# Mutations in a minibinder against a DUF3313 domain-containing protein

The target is a DUF3313 domain-containing protein from Cyclobacteriaceae bacterium.

Target sequence: MKTAFFVIAFTMLVCQALPAQNKNSIFVEETPITWLGIDFTGAMFFGDEDKFATDEDIHKFMESINDLMLAEPAKYDIAKTFKKNNVTDAFQITAAQNRRFQARALIGKPEDANHQLSATIIQEIVDSYDFQGKSGVGLMFNVESFSKPTVRGVVWITFVDMATKEVILTERLSNPPGGFGLRNYWAGSIYGILKQIQKKEFMAWQKKHYRVQQ

Starting binder sequence: MRARFRYGGHEMSWQEQDEYLDRVLPGYPSGEYSEEAVFEVLARMPPPERELTLALAAYWLPGFIERYEAYARR

Backbone model:
């Protein structure tokens, strides 16, 4: 009668945590990007007050823009815009934050005419996020303003280290809206900003921030 | 000034206005579009529907009605 020795092999699951992110990571094609969606928590909306009967109308407007980003990825092509070969989405992260306040607070009044975000304010917004244990580079857009009187959407393009909540890079861009309908008009600003980034700004940011090690 | 649009005796919400425009002008303007292609769709509409669609579109794009009328005269 042979005694069976059970050797319990401890298989250690090697969890590969992504390394701490720096500005160079943004410009490496192979860097995985988590597309977090559009954050409206610091936004002000000017000139469209009459489109909204309720707080829920404003929330649905914000959601409709994010829904469009996901529904038409060939038109709102993050991988192409940011020269990446690995983009996944996690829109639930910005969706949760966009629901945490009374959206009527975003309706701009004349006293709000000087409203502007800053890198400091963007970092404060990011500090409030729950990234759900994710690591690596997250991408979010932080809306500063949608202003019908000035015919401008102003948006910050923000790269974050999701593990540390450090804003790696944030850049302020603007583009005119365009299109028919409330959602489409303001999504036109987002589309135009993506085209600016794709054609020009991403390379300009790389020239400014990327450091070749020798 | 608040923009008000009515259809069937009912004031349209922003969602109803957007849904209407998406239905009658599909794919516009979630990306690149041809204004001439939009004008071709408008030209085929029954006049009451065309008038509503022009009014809704013109709210967002100054000069749109004039450009459509120039297209329609050729």
């Amino acid at each position: 009668m042979k005694t069976a020795f059970f050797v319990i092999a401890f298989t250690m699951l090697v969890c590969q945590a992504l390394p701490a992110q720096n500005k160079n990571s943004i410009f490496v094609e192979e860097t995985p990007i988590t597309w977090l969606g559009i954050d409206f928590t610091g936004a002000m909306f000017f000139g469209d007050e009459d489109k909204f009967a309720t707080d829920e109308d404003i929330h649905k407007f914000m959601e409709s823009i994010n829904d469009l980003m996901l529904a038409e990825p060939a038109k709102y092509d993050i991988a192409k815009t940011f020269k990446k070969n690995n983009v996944t989405d996690a829109f639930q992260i910005t969706a949760a934050q966009n629901r945490r306040f009374q959206a009527r607070a975003l309706i701009g009044k004349p006293e709000d005419a000087n409203h502007q975000l800053s890198a400091t304010i963007i970092q404060e917004i990011v500090d409030s996020y729950d990234f759900q244990g994710k690591s690596g580079v997250g991408l979010m857009f932080n809306v500063e303003s949608f202003s019908k009187p000035t015919v401008r959407g102003v948006v910050w393009i923000t790269f974050v280290d999701m593990a540390t909540k450090e804003v790696i890079l944030t850049e302020r861009l603007s583009n005119p809206p365009g299109g028919f309908g409330l959602r489409n008009y303001w999504a036109g600003s987002i589309y135009g900003i993506l085209k600016q980034i794709q054609k020009k700004e991403f390379m300009a940011w790389q020239k400014k921030h990327y450091r070749v090690q020798q | 000034m608040r923009a008000r649009f009515r259809y069937g005796g009912h004031e349209m919400s922003w969602q109803e206005q957007d849904e209407y425009l998406d239905r009658v002008l599909p794919g516009y303007p979630s990306g690149e579009y041809s204004e001439e292609a939009v004008f071709e769709v408008l030209a085929r509409m029954p006049p009451p529907e065309r008038e509503l669609t022009l009014a809704l579109a013109a709210y967002w794009l100054p000069g749109f009605i004039e450009r459509y009328e120039a297209y329609a005269r050729r």

All structures and binding effects described here were predicted by computation, and none was measured.

## Round 1

W14N, S30D, G31D and W60K were applied to the starting binder, the first baseline. Trp14 had lain against the target's Lys51, Phe52, Asp57, Lys60, Phe61 and Leu182, and Trp60 against a patch including Phe180, Leu182 and Tyr185. Ser30 and Gly31 had made little or no contact.

Predicted binding was far weaker, and the baseline stood. No reliable complex emerged, plausibly because polar side chains could not replace the broad hydrophobic faces of the tryptophans.

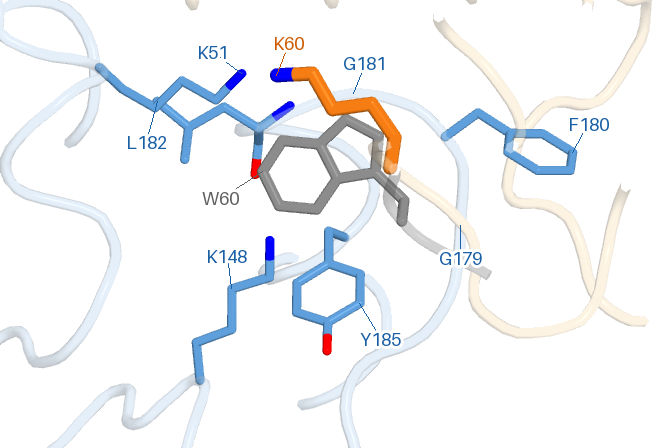
W60K overlaid on the earlier pose near target Phe180, Leu182 and Tyr185, with the old side chain gray, the new orange and the target blue. Only one of the repeated predictions is pictured each time, with dashes for its possible hydrogen bonds; the text counts only contacts that most of the models share.

## Round 2

M1K, D18E, S30N and L61Q came next. Binder Asp18 had hydrogen-bonded to the backbone of target Leu182 and Arg183, Leu61 had touched Phe180, and Met1 and Ser30 had been peripheral.

The variant ranked worse and was dropped. Glu18 added a salt bridge to target Arg183, and Asn30 and Gln61 formed hydrogen bonds, but both binder tryptophans lost contacts, which may have outweighed these gains.

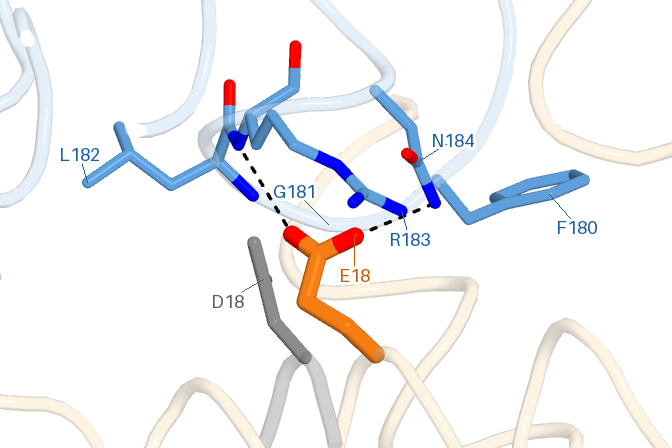
D18E beside target Leu182, Arg183 and Asn184.

## Round 3

This round combined Y28Q, S30Q, A57Y and F64L. Binder Tyr28, Ala57 and Phe64 had surrounded target Phe180, while Ser30 had grazed Lys75 and Tyr76.

The predicted effect was negative, so the baseline stayed. Both glutamines made hydrogen bonds and Tyr57 touched target Phe180, but Leu64 did not. A less complete enclosure of that ring may have contributed.

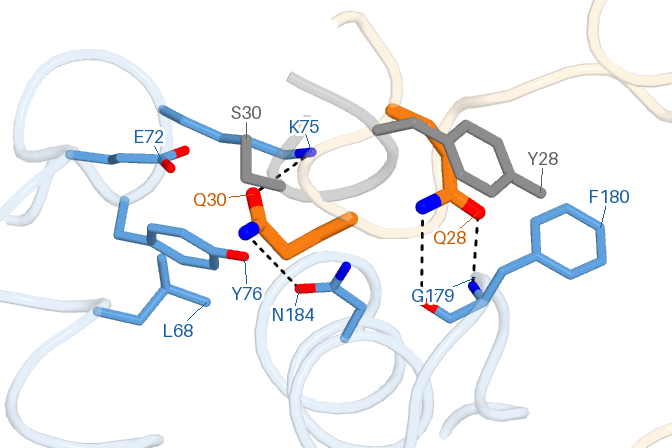
S30Q and Y28Q near target Lys75, Tyr76 and Phe180.

## Round 4

The mutations were M1H, L21F, L25A and P29V. Binder Leu21 and Leu25 had rested against target Phe180, Pro29 against Gly179, and Met1 only lightly against Asp50.

This design was predicted to bind worse and was discarded. Phe21 kept its contact and Val29 reached target Lys75 and Asn184. However, Ala25 fell short of Phe180 and binder Trp14 lost Lys51 and Asp57, either of which could have been costly.

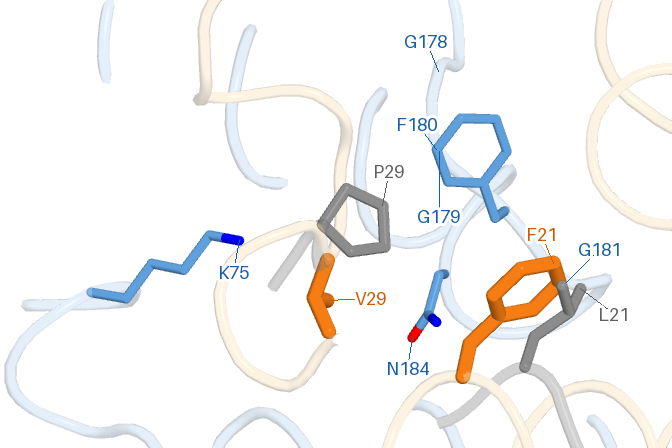
P29V and L21F near target Lys75, Phe180 and Asn184.

## Round 5

P29S replaced the binder loop proline that had touched target Gly179.

Predicted affinity was essentially unchanged, and the baseline was retained. Ser29 hydrogen-bonded to target Asn184, perhaps only enough to offset the proline's lost packing and rigidity.

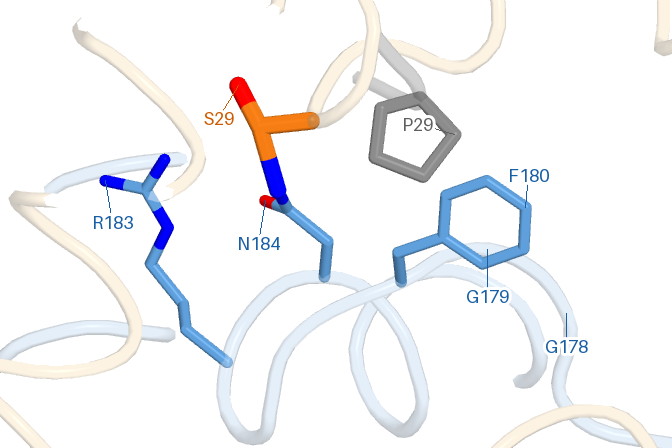
P29S near target Gly179 and Asn184.

## Round 6

L61S changed the loop residue just after binder Trp60, where leucine had contacted target Phe180.

Predicted binding was much stronger, and this variant became the baseline. Ser61 only brushed Phe180, while binder Tyr59 gained hydrogen bonds to target Asp48 and the Gly47 backbone. The smaller side chain may have relieved crowding and let the neighboring residues settle.

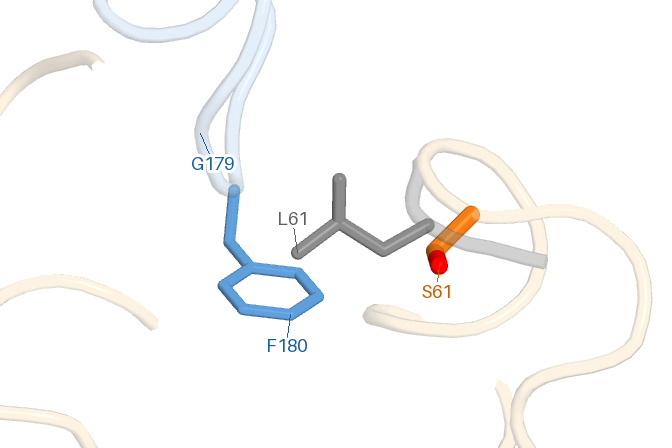
L61S beside target Gly179 and Phe180.

## Round 7

D18S, Y28L, W60Y and F64Y were tested together. Binder Asp18 had bonded to the target backbone, Trp60 had extended from Lys51 to Tyr185, and Phe64 had touched Phe180. Tyr28 lacked a persistent contact in this baseline.

The variant ranked far worse and was rejected. Leu28 and Tyr64 touched target Phe180, but Ser18 lost the backbone bonds and Tyr60 no longer reached Lys51. Shrinking two central residues probably loosened the interface.

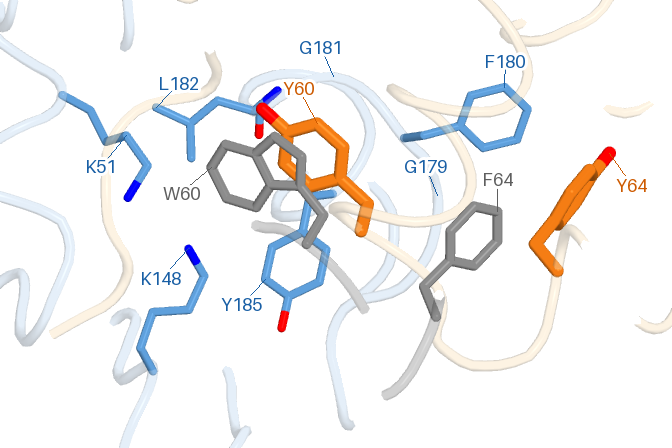
W60Y and F64Y near target Lys51, Phe180 and Leu182.

## Round 8

Y59F removed the hydroxyl from binder Tyr59, which had hydrogen-bonded to target Gly47, Asp48 and Asp50 and lain against Lys51 and Lys148.

Predicted affinity was lower, so tyrosine was kept. Phe59 retained only target Lys51, suggesting that the hydroxyl helped position the ring on this charged surface.

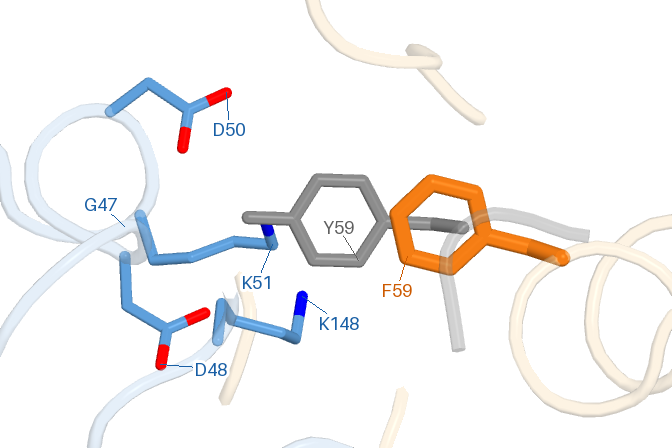
Y59F near target Asp48, Asp50, Lys51 and Lys148.

## Round 9

M1S, W14F, L21Q and Y28F followed. Binder Trp14 had covered the patch around target Phe52 and Phe61, Leu21 had touched Phe180, and Met1 and Tyr28 had contributed little contact.

The predicted effect was strongly negative, leaving the baseline in place. The binder moved on the target, and Phe14 kept only Leu182, although Gln21 bonded to the Phe180 backbone. Phenylalanine's smaller ring, unable to donate a hydrogen bond, was a likely cause.

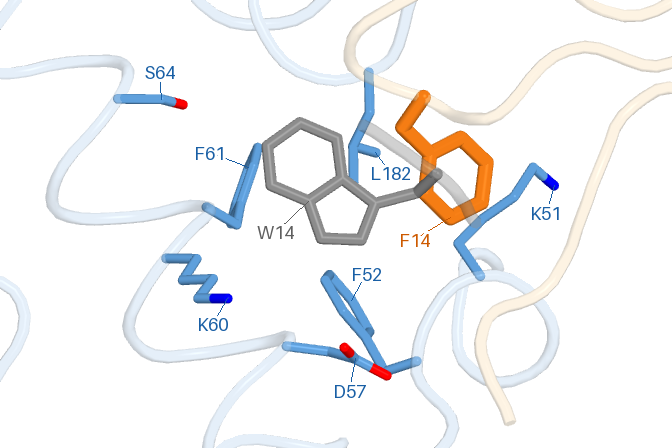
W14F near target Phe52, Asp57, Phe61 and Leu182.

## Round 10

This round introduced G27K, E32D, S34D and V41A. Of the original binder residues, only Glu32 had consistently engaged the target, through a hydrogen bond to Tyr191.

The design was predicted to bind better and became the baseline. Asp32 formed a salt bridge with target Lys75, and binder Tyr33 bonded to Asn184. Binder Tyr59 gave up Gly47 and Asp48 but bonded to Lys148. The new loop contacts may have outweighed repulsion between binder Lys27 and target Arg183, though no mutation was isolated. Asp34 and Ala41 stayed off the interface.

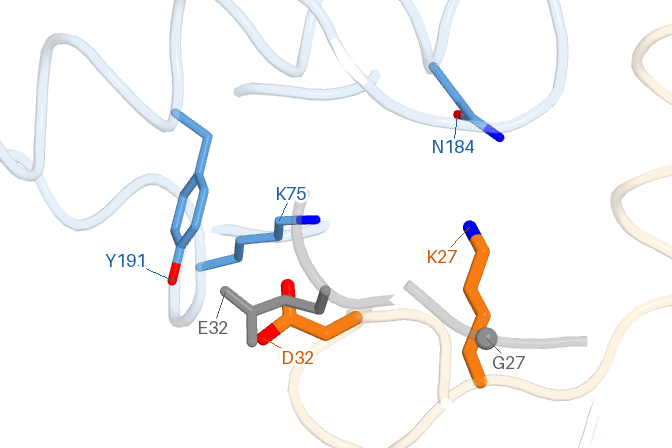
E32D and G27K with target Lys75, Asn184 and Tyr191.

## Round 11

F64Y, now alone, added a hydroxyl to a binder ring lying against target Phe180.

Predicted binding was weaker, and phenylalanine stayed. Tyr64 still touched Phe180, while binder Trp14 lost its hold on target Asp57. The local contacts did not explain this distant change.

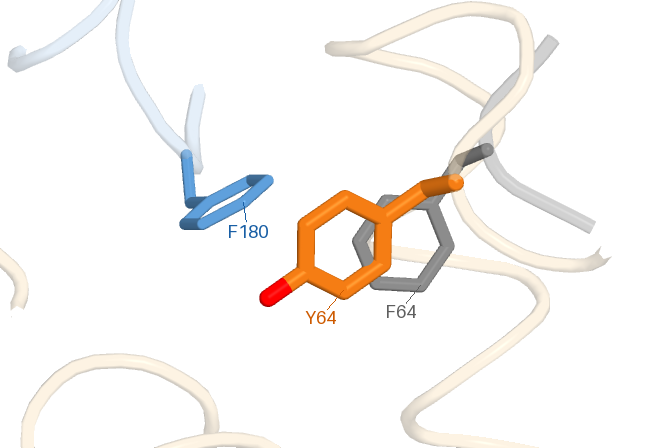
F64Y beside target Phe180.

## Round 12

The mutations were R2M, Q17L, L21M and A57V. Binder Arg2 had contacted target Asp50, Gln17 had hydrogen-bonded to Lys51, and Leu21 and Ala57 had flanked Phe180.

Predicted affinity was much lower, and none was kept. Met21 and Val57 still met target Phe180, but Met2 and Leu17 disengaged, presumably because nonpolar side chains suited the charged Asp50 and Lys51 poorly.

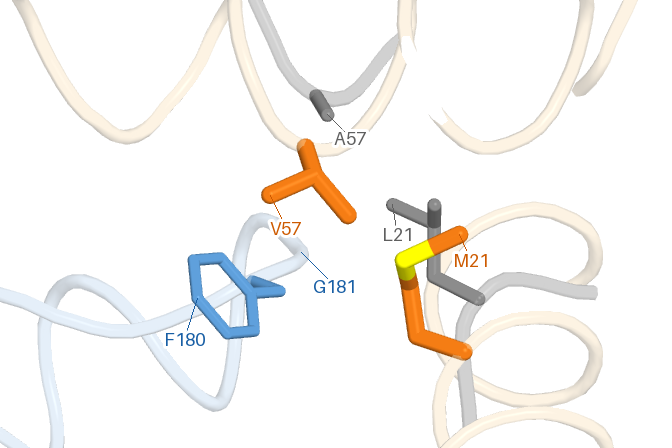
L21M and A57V near target Phe180 and Gly181.

## Round 13

R2Q, L25A, Y33W and A57I were combined. Binder Arg2 had touched target Asp50, and the other three had adjoined Phe180, with Tyr33 also bonding to Asn184.

The variant ranked far worse and was set aside. Gln2 and Ile57 kept their contacts, but Ala25 scarcely reached target Phe180 and Trp33 lost the Asn184 bond. A poorer fit around this target loop was a plausible explanation.

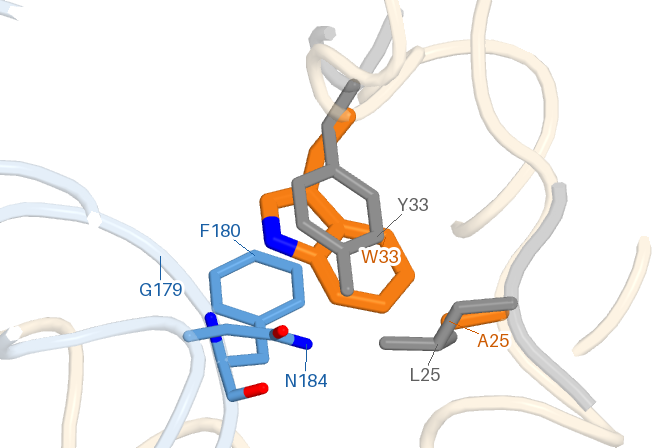
Y33W and L25A near target Gly179, Phe180 and Asn184.

## Round 14

R2D, Q17K, D22M and D32E altered polar binder positions. Arg2 and Gln17 had met target Asp50 and Lys51, Asp22 had paired with Arg183 and Asn184, and Asp32 with Lys75.

Predicted binding was far weaker, so the baseline held. The binder sat differently, and both salt bridges vanished. Asp2 and Lys17 also lost their target partners, probably repelled by like charges.

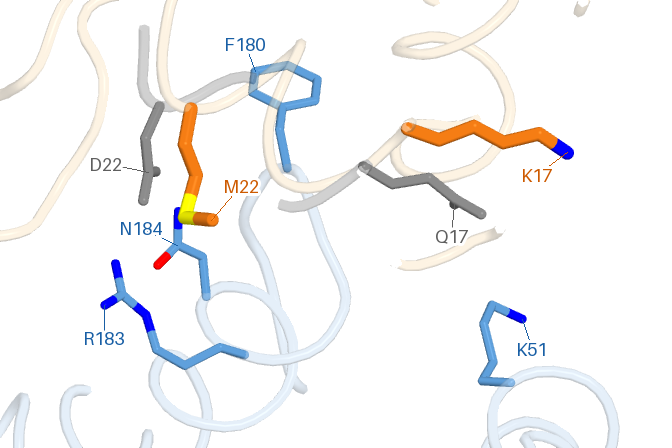
D22M and Q17K near target Lys51, Arg183 and Asn184.

## Round 15

P48D changed a proline in the binder's third helix that had no lasting target contact.

The predicted effect was roughly neutral, and the mutation was not adopted. Asp48 of the binder likewise stayed clear of the target, consistent with a position outside the interface.

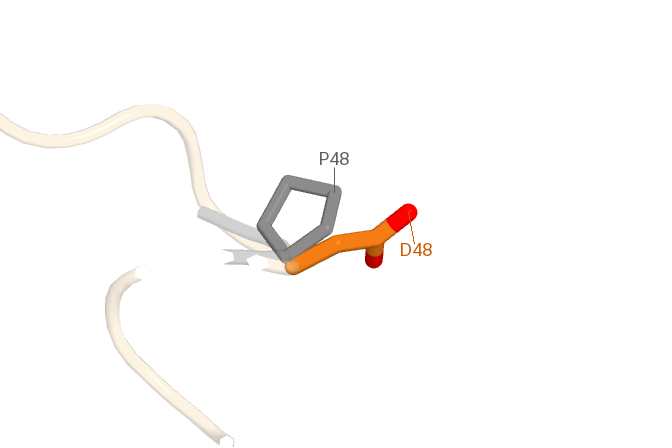
P48D, with no target residue close enough to be drawn.

## Round 16

L21Y, D22M, D32L and A57L were introduced together. Binder Leu21 and Ala57 had bordered target Phe180, while Asp22 and Asp32 had formed salt bridges with Arg183 and Lys75.

The design was predicted to bind far worse and was discarded. Tyr21 and Leu57 still touched target Phe180, and binder Asp18 paired with Arg183. Met22 and Leu32 could offer no charge pairing, which likely contributed.

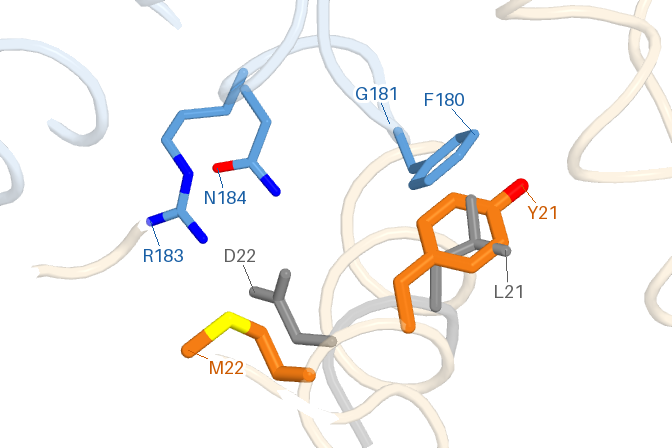
L21Y and D22M near target Phe180, Arg183 and Asn184.

## Final design

The best design came from round 10 and carried G27K, E32D, S34D, V41A and L61S. It ranked far better than the start and had a confidently predicted interface.

Final binder sequence: MRARFRYGGHEMSWQEQDEYLDRVLPKYPSGDYDEEAVFEALARMPPPERELTLALAAYWSPGFIERYEAYARR

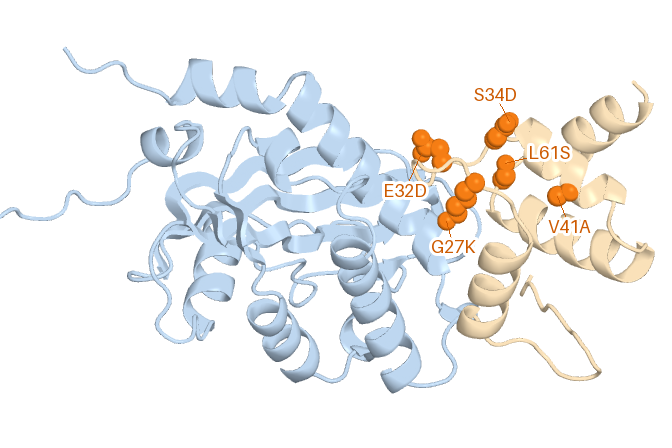
The final complex, with the target pale blue, the binder pale orange and side chains that differ from the start as orange spheres.

## What the predictions favor

The predictions favor large aromatic anchors at binder positions 14 and 60: Trp14 over target Phe52, Phe61 and Leu182, and Trp60 between Lys51 and the Phe180–Tyr185 stretch. Target Phe180 is enclosed by binder Leu21, Leu25, Tyr33, Ala57, Trp60 and Phe64, with small Ser61 clearly preferred to leucine.

Around this core, they favor matched polar groups: binder Asp18 for the target backbone at Leu182 and Arg183, Asp22 for Arg183 and Asn184, Asp32 for Lys75, Gln17 for Lys51, Arg2 for Asp50, and hydroxyl-bearing Tyr59 near Lys148.

Single mutations argue against removing the hydroxyl at binder position 59 or adding one at 64. Combined mutations argue, less directly, against shrinking the tryptophans or Leu25, enlarging Ala57, or making the polar positions hydrophobic. Extra hydrogen bonds did not by themselves ensure stronger predicted binding.